Our target was a cupin domain-containing protein from Verrucomicrobiota.

Target sequence: MKQENPTIEICPGITRRTVANGKTMYQMMATLAAGSRMPPHSHPQEQLVYILEGKMRLIVDGVPHELSTGDSFYLASNVPHGVETLLPTRVLDTFSPPRDDYLALDEKVRQEGTT

Starting binder: LPYYLGEEEDEEFVEWMEEMADELSGREAKLMIKGLKRQLKAYRFPKKIRRRLRRLIRRLRRIVRRARRRARRRR

Computed backbone of the complex, before any changes:
Amino acid sequence: MKQENPTIEICPGITRRTVANGKTMYQMMATLAAGSRMPPHSHPQEQLVYILEGKMRLIVDGVPHELSTGDSFYLASNVPHGVETLLPTRVLDTFSPPRDDYLALDEKVRQEGTT
Amino acid sequence: LPYYLGEEEDEEFVEWMEEMADELSGREAKLMIKGLKRQLKAYRFPKKIRRRLRRLIRRLRRIVRRARRRARRRR
């Protein structure tokens, strides 16, 4: 546990950092600048969204849900969703099964950082 | 620069920000200006959307100025 997980930009204004990884679950911190946008996407993992601080709109299958500090939201497997932020927002995202794609990218960035 | 993501989605995003602008504090308006400038730098937008974003930034700057004047009067 001596290497810190990298902060990786997902798209303009939005970064992620892996904060926990287990056998069946994965957790990351997402930091979203005010006025940022993540276009709709899907993934096989179930996801729990928890707003640590801020205000955003979670667009689920085209339907907006406003979320603010303390709110949570469940996303089923493969449900299309996107994000729009009004205010700077920090989100704790939990996935099951783990985001192996993100874990592989973390390792790639660590290797590039050691050269 | 990357292309914009979709005209209808870009319009809905801008409309939401325009609707909420007058509810922002001066500090929040400053942060939104920074975020919108980042978006303008990172993406290409249709001319109409780019013009609306620039107008929104000017509106937010006025909100920041009003907040500064209020703070001075309370002192």
């Amino acid at each position: 546990m001596k290497q810190e997980n990298p902060t990786i930009e997902i798209c303009p204004g939005i970064t992620r950092r892996t904060v926990a990884n287990g056998k069946t679950m994965y957790q990351m911190m997402a930091t979203l600048a005010a006025g940022s946008r993540m276009p709709p996407h899907s993934h096989p993992q179930e996801q729990l969204v928890y707003i640590l601080e801020g205000k955003m709109r979670l667009i689920v299958d085209g339907v907006p849900h406003e979320l603010s500090t303390g709110d949570s939201f469940y996303l089923a497997s493969n449900v299309p969703h996107g994000v729009e932020t009004l205010l700077p927002t920090r989100v704790l995202d939990t996935f099951s099964p783990p985001r192996d794609d993100y874990l592989a990218l973390d390792e790639k960035v660590r290797q590039e950082g050691t050269t | 620069l990357p292309y914009y993501l979709g005209e209808e989605e870009d319009e809905e995003f801008v409309e939401w920000m325009e609707e909420m602008a007058d509810e922002l504090s001066g500090r929040e308006a400053k942060l939104m200006i920074k975020g919108l400038k980042r978006q303008l730098k990172a993406y290409r937008f249709p001319k109409k959307i780019r013009r609306r974003l620039r107008r929104l930034i000017r509106r937010l700057r006025r909100i920041v100025r009003r907040a500064r004047r209020r703070a001075r009067r309370r002192r």

Every structure and binding effect here was inferred by computation, not observed in an experiment.

## Mutant 1: F13E

With F13E, the starting binder, our first template, was predicted to remain by far the better binder. Its F13, on helix 1, had rested against the target's G35, R37 and E84, and the mutant could not be placed reliably. Losing the ring and bringing a negative charge near E84 may both have hurt in this background.

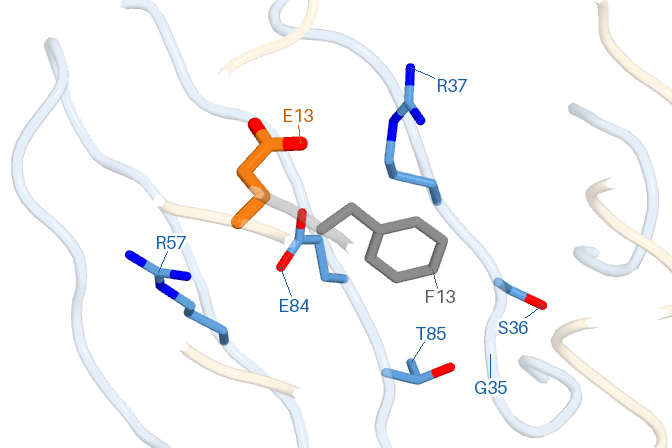
F13E, with the old side chain in gray, the new one in orange, and target residues including G35, R37 and E84 in blue. The close-ups each come from a single predicted structure, whose polar contacts are dashed; the text goes by what most predictions agree on, which may be fewer bonds.

## Mutant 2: F13A and G35R

In the F13A and G35R mutant, predicted recognition of the target was far poorer, and the template stood. No convincing complex emerged. Alanine removed the same ring, while arginine added bulk where the binder's helix 2 glycine had grazed target A34 and G35. Either swap could have been responsible.

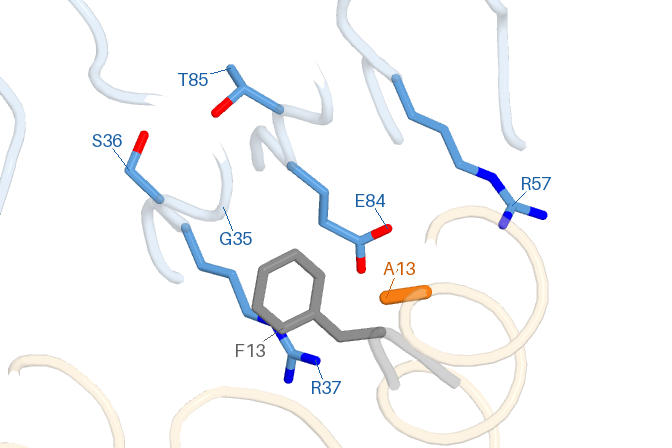
F13A beside target G35, R37 and E84.

## Mutant 3: M20E and M32L

Given M20E and M32L, the model expected greatly improved binding, and this became the template. Both methionines had leaned on the target's L86. On helix 1, E20 kept that contact and added a salt bridge to target K55. On helix 2, L32 reached target A34 as well as L86. Charge pairing and a closer hydrophobic fit were both plausible contributors, but the swaps came together, so neither could take the credit alone.

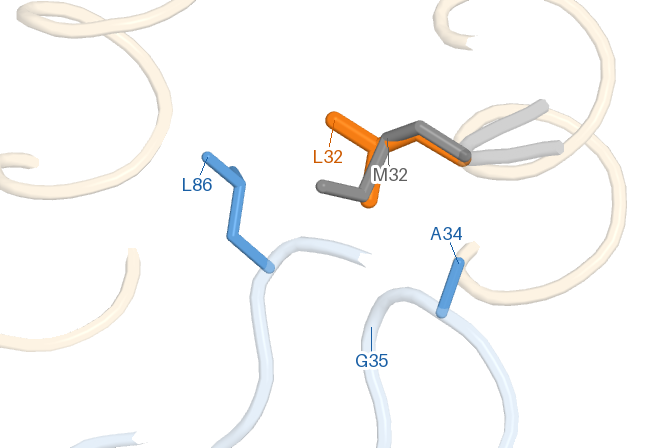
M32L with target A34, G35 and L86.

## Mutant 4: L32E and R38M

When L32E and R38M went in, the template was predicted to be much the better binder, so it stayed. On helix 2, M38 met the target's P12 and G13 just as arginine had. E32, however, only brushed target A34, G35 and L86, where leucine had packed. That suggested a carboxylate was ill suited to this nonpolar patch, although losing the arginine's charge may also have mattered.

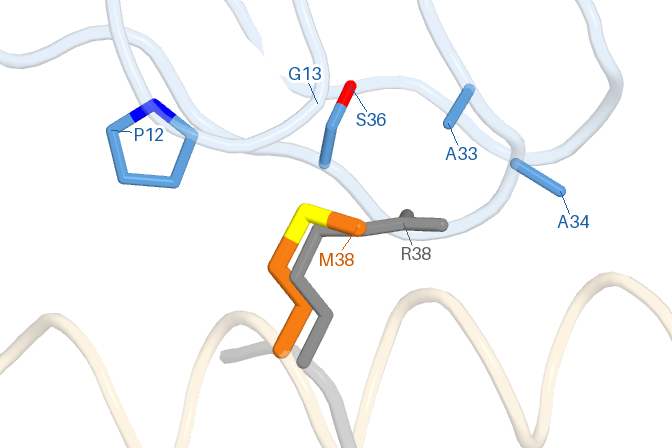
R38M near target P12 and G13.

## Mutant 5: F13Y and F45G

In the F13Y and F45G mutant, modelled recognition was essentially intact, and neither swap was kept. Tyrosine still lay against target R37 and E84, and it hydrogen-bonded to the backbone of S36 and T85. Glycine at loop position 45 gave up a faint contact with target R37. Elsewhere, binder R38 lost target G13, and binder A42 and Y43 lost P12. The gains and losses may have cancelled.

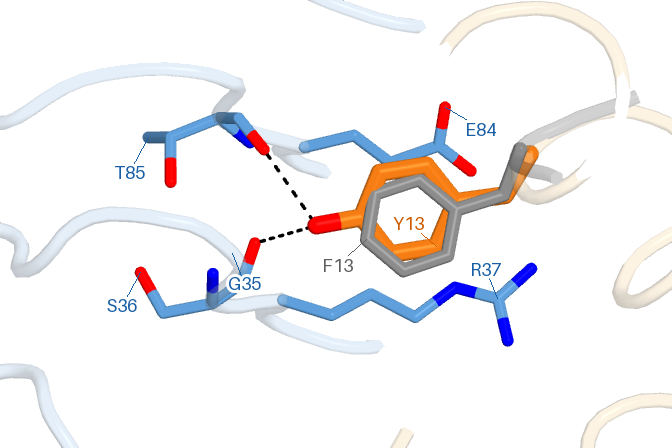
F13Y among target S36, R37, E84 and T85.

## Mutant 6: L24K

Given L24K, the model expected diminished binding, and leucine stayed. In the template, this loop residue sat against the target's L87, which lysine hardly reached. With only one swap, the reading was simpler: a flexible, charged side chain probably made a poor substitute in a contact between leucines.

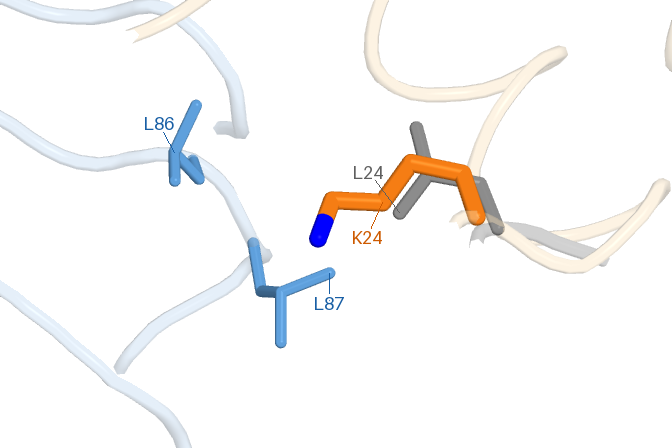
L24K next to target L86 and L87.

## Mutant 7: W16Y and E20M

With W16Y and E20M, the template was roughly matched in predicted binding, and it was retained. On helix 1, W16 had spanned target M56, R57, E84, T85 and L86, while the smaller tyrosine kept R57, E84 and L86. M20 held on to L86 without the K55 salt bridge. Binder L5 and L32 also slipped off target P40 and L86, respectively. These losses did not explain the even result, but they cautioned against calling that salt bridge essential.

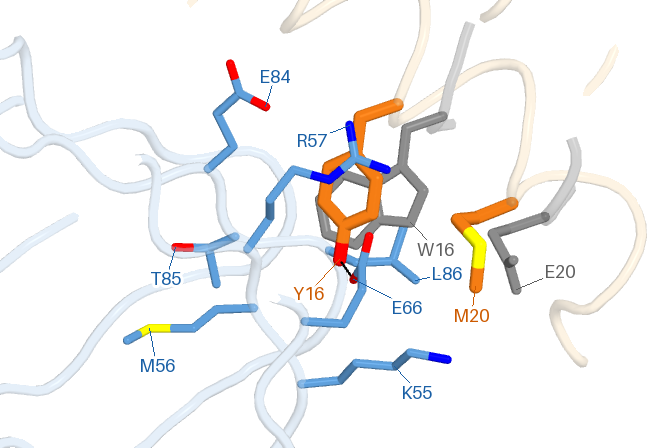
W16Y and E20M facing target K55, R57, E84 and L86.

## Mutant 8: F13E and M17L

In the F13E and M17L mutant, predicted recognition was about the same, so the template carried on. E13 formed a salt bridge with target R37, though it also lay against the like-charged E84. L17, on helix 1, touched target L86 as methionine had. Binder Q39 gained a hydrogen bond to the backbone of target G35, and binder F45 settled on R37, while L32 lost target A34 and L86.

Recall how costly F13E had looked alone. Its effect evidently depended on context, with M17L or the earlier swaps at 20 and 32 perhaps supporting the interface.

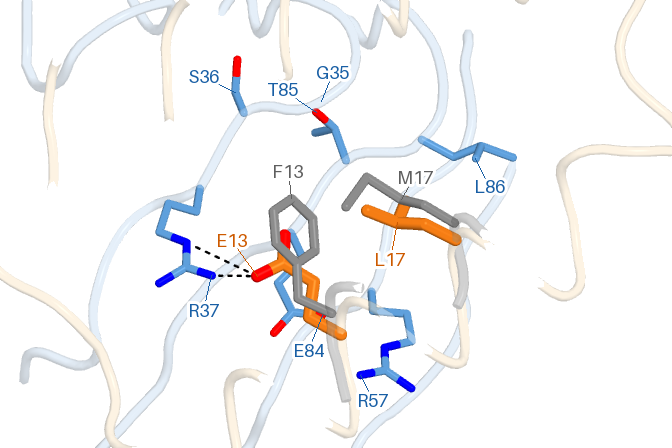
F13E and M17L with target R37, E84 and L86.

## Mutant 9: G35F and Q39L

Given G35F and Q39L, the model expected sharply diminished binding, and both were dropped. The mutant had no dependable position on the target. In the template, binder G35 had skimmed target A34 and G35, and Q39, a helical turn along, had met target G35 and S36. There may have been no room for a phenyl ring, though the lost amide could also have contributed.

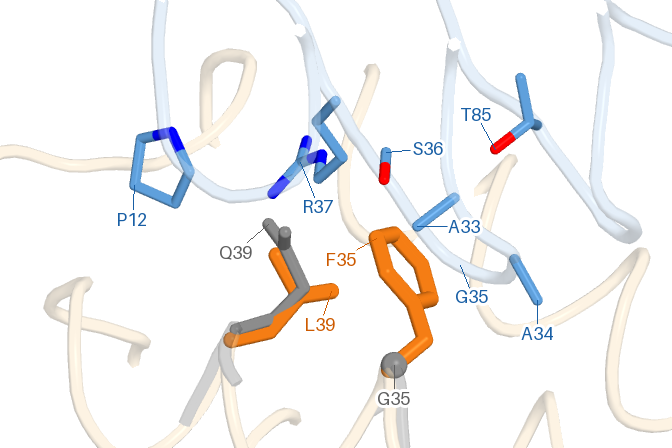
G35F and Q39L laid onto the template's pose, near target A34, G35 and S36.

## Mutant 10: R38Y and Q39L

When R38Y and Q39L went in, the template remained the better predicted binder. Tyrosine preserved the contacts with target P12 and G13, and binder L24 picked up L86. But L39 only grazed target G35, where glutamine had fitted against G35 and S36. A polar amide may have suited that stretch better, although the swap at 38 could not be excluded as the cause.

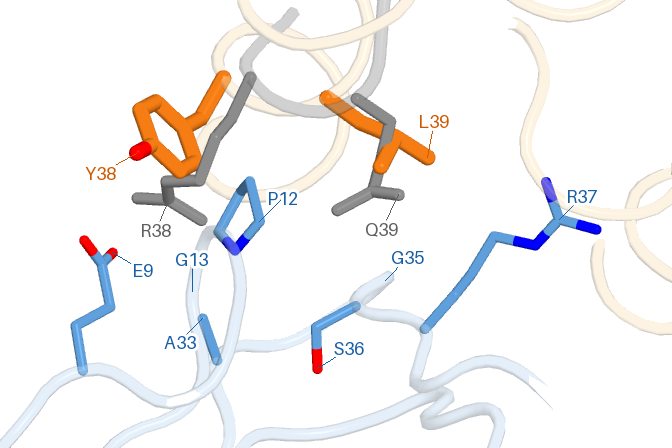
R38Y and Q39L alongside target P12, G13, G35 and S36.

## Mutant 11: F13I and L24E

In the F13I and L24E mutant, computed recognition was far poorer, and the template held. With no trustworthy complex, only the old contacts offered clues. A branched side chain replaced the flat ring beside target R37 and E84, and a charge replaced the leucine against target L87. The latter echoed L24K, but the blame could not be divided.

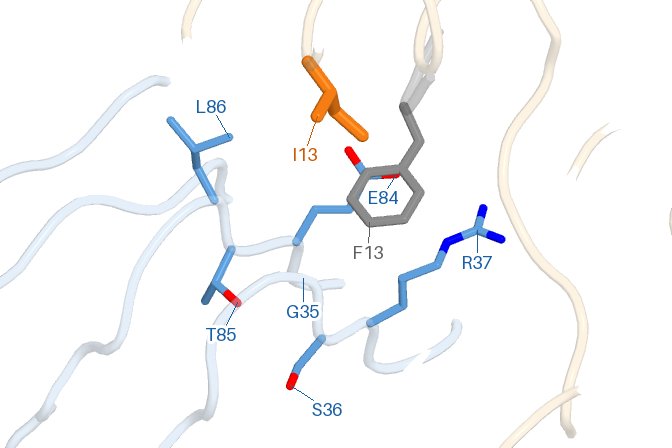
F13I laid onto the template's pose, beside target G35, R37 and E84.

## Mutant 12: A42S

Given A42S, the model expected improved binding, and this mutant became the template. Serine, at the end of helix 2, touched the target's P12 just as alanine had. The differences lay elsewhere: binder Q39 gained a hydrogen bond to the backbone of target G35 and a contact with R37, while binder L32 left L86. The benefit may therefore have been indirect, through a small adjustment in how the helix sat.

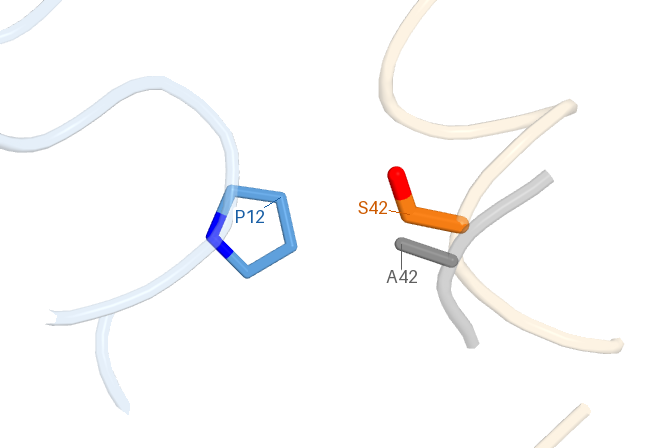
A42S beside target P12.

## Mutant 13: L5F and M17L

With L5F and M17L, the template was predicted to be outperformed, and both swaps were carried forward. Loop residue L5 had touched target P40, whereas phenylalanine lay against R37 and P39. Aromatic rings often stack well on arginine and proline, which offered one explanation. Still, L17, which kept the contact with target L86, may have helped too. Meanwhile, binder Q39 traded its backbone hydrogen bond for contact with target S36, and binder E20 came near the target's like-charged E66.

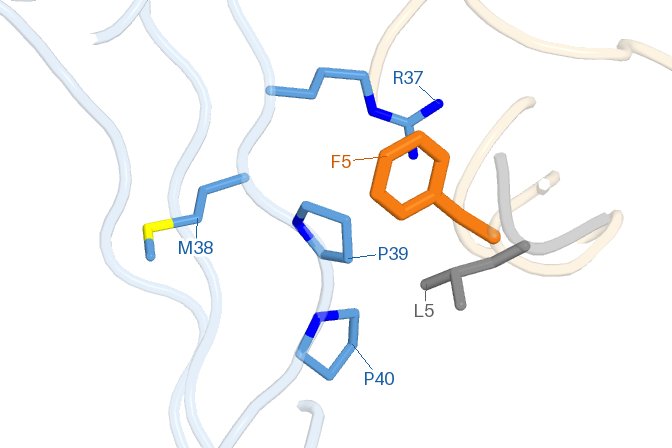
L5F with target R37, M38, P39 and P40.

## Mutant 14: E28D

In the E28D mutant, predicted recognition was intact but no better, so glutamate stayed. Both acids, on helix 2, rested against the target's L87. Shortening the side chain by one carbon preserved the charge and the contact, suggesting that exact reach mattered little here.

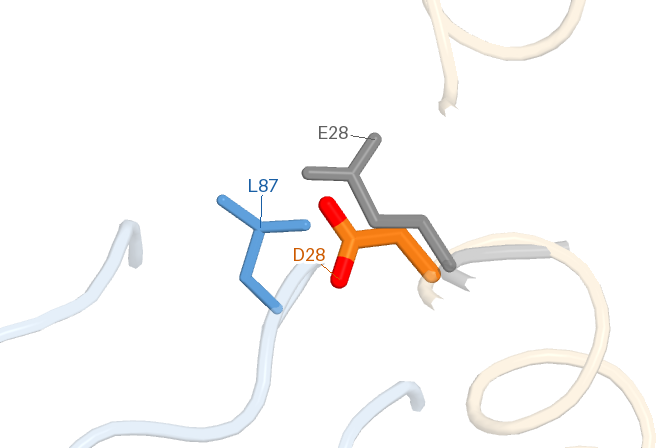
E28D next to target L87.

## Mutant 15: F5Q and G35A

Given F5Q and G35A, the model expected much weaker binding, and the template was unchanged. Locally, things looked attractive: Q5 kept target R37 and P39 and hydrogen-bonded to R37's side chain and backbone, while binder A35 pressed on target A34. But the whole binder shifted. Its Y4, E9 and F13 gained target P12, R37 and S36, respectively, while D10 lost its salt bridge to R37, W16 lost M56, and L17 lost L86. The added methyl group, the missing ring or both may have displaced it, at a cost the new hydrogen bonds did not repay.

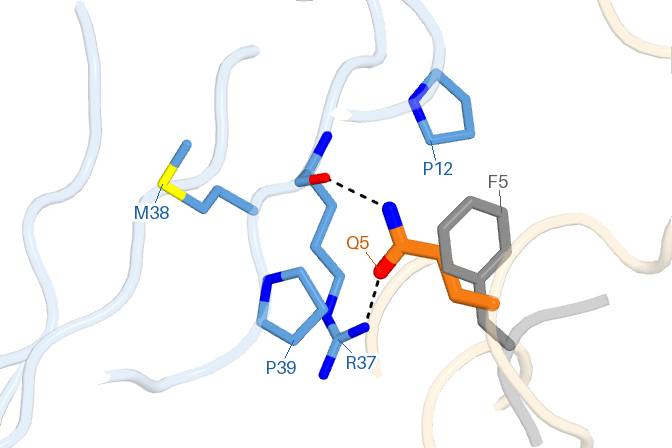
F5Q near target R37 and P39, with the old binder laid onto the new pose.

## Mutant 16: Y3F and E12L

When Y3F and E12L went in, the template was about equalled in predicted binding, and it kept its place. In the binder's opening loop, F3 reached target P39, where tyrosine had made no lasting contact. On helix 1, E12 had scarcely met target R57, and L12 hydrogen-bonded to it through its own backbone. The contacts did not explain why these additions brought no clear gain.

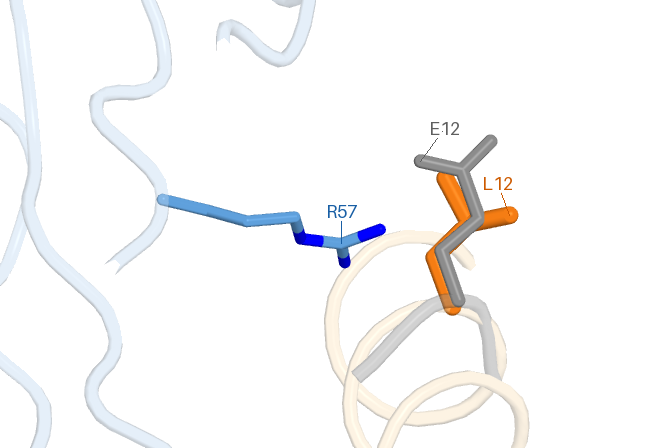
E12L beside target R57.

## What the predictions favored

The best design overall was mutant 13, which carried L5F, M17L, M20E, M32L and A42S and was predicted to bind far better than the starting binder.

Final sequence: LPYYFGEEEDEEFVEWLEEEADELSGREAKLLIKGLKRQLKSYRFPKKIRRRLRRLIRRLRRIVRRARRRARRRR

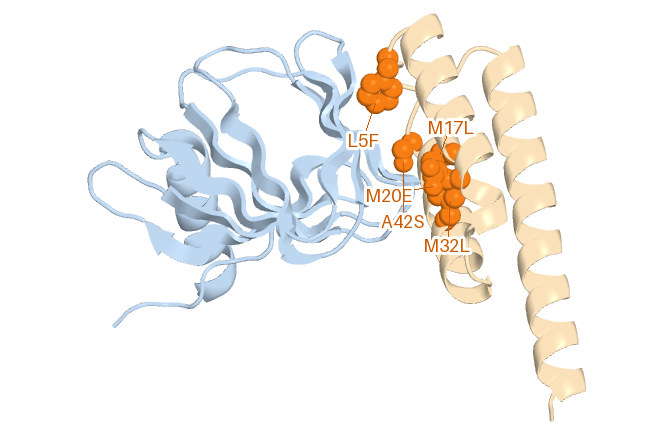
The final complex, with the target in pale blue, the binder in pale orange, and side chains that differ from the start as orange spheres.

So what did this target want? Around its R37, the predictions favored aromatic rings at binder positions 5 and 13, alongside a salt bridge from D10. Position 13 had some latitude, since tyrosine and, in one background, glutamate were tolerated with companion swaps. Binder W16 covered the target's R57 and E84 to L86, and tyrosine there was acceptable when paired with M20.

Along the target's nonpolar L86, L87 and P88 and nearby A34, the favored binder carried leucines at 17, 24, 31 and 32. Position 20 took glutamate, though its salt bridge to target K55 appeared dispensable, and either acid served at 28. Further along helix 2, the predictions favored glycine at 35, a polar glutamine at 39, and R38 and a small serine at 42 against target P12, which Y43 also touched.

They argued against charge at binder position 24 and, less directly because the swaps were paired, against an acid at 32, anything larger than glycine at 35, leucine at 39, alanine or isoleucine at 13, and giving up F5 or R38. Extra contacts alone were no guarantee of better predicted binding, especially when the rest of the binder moved.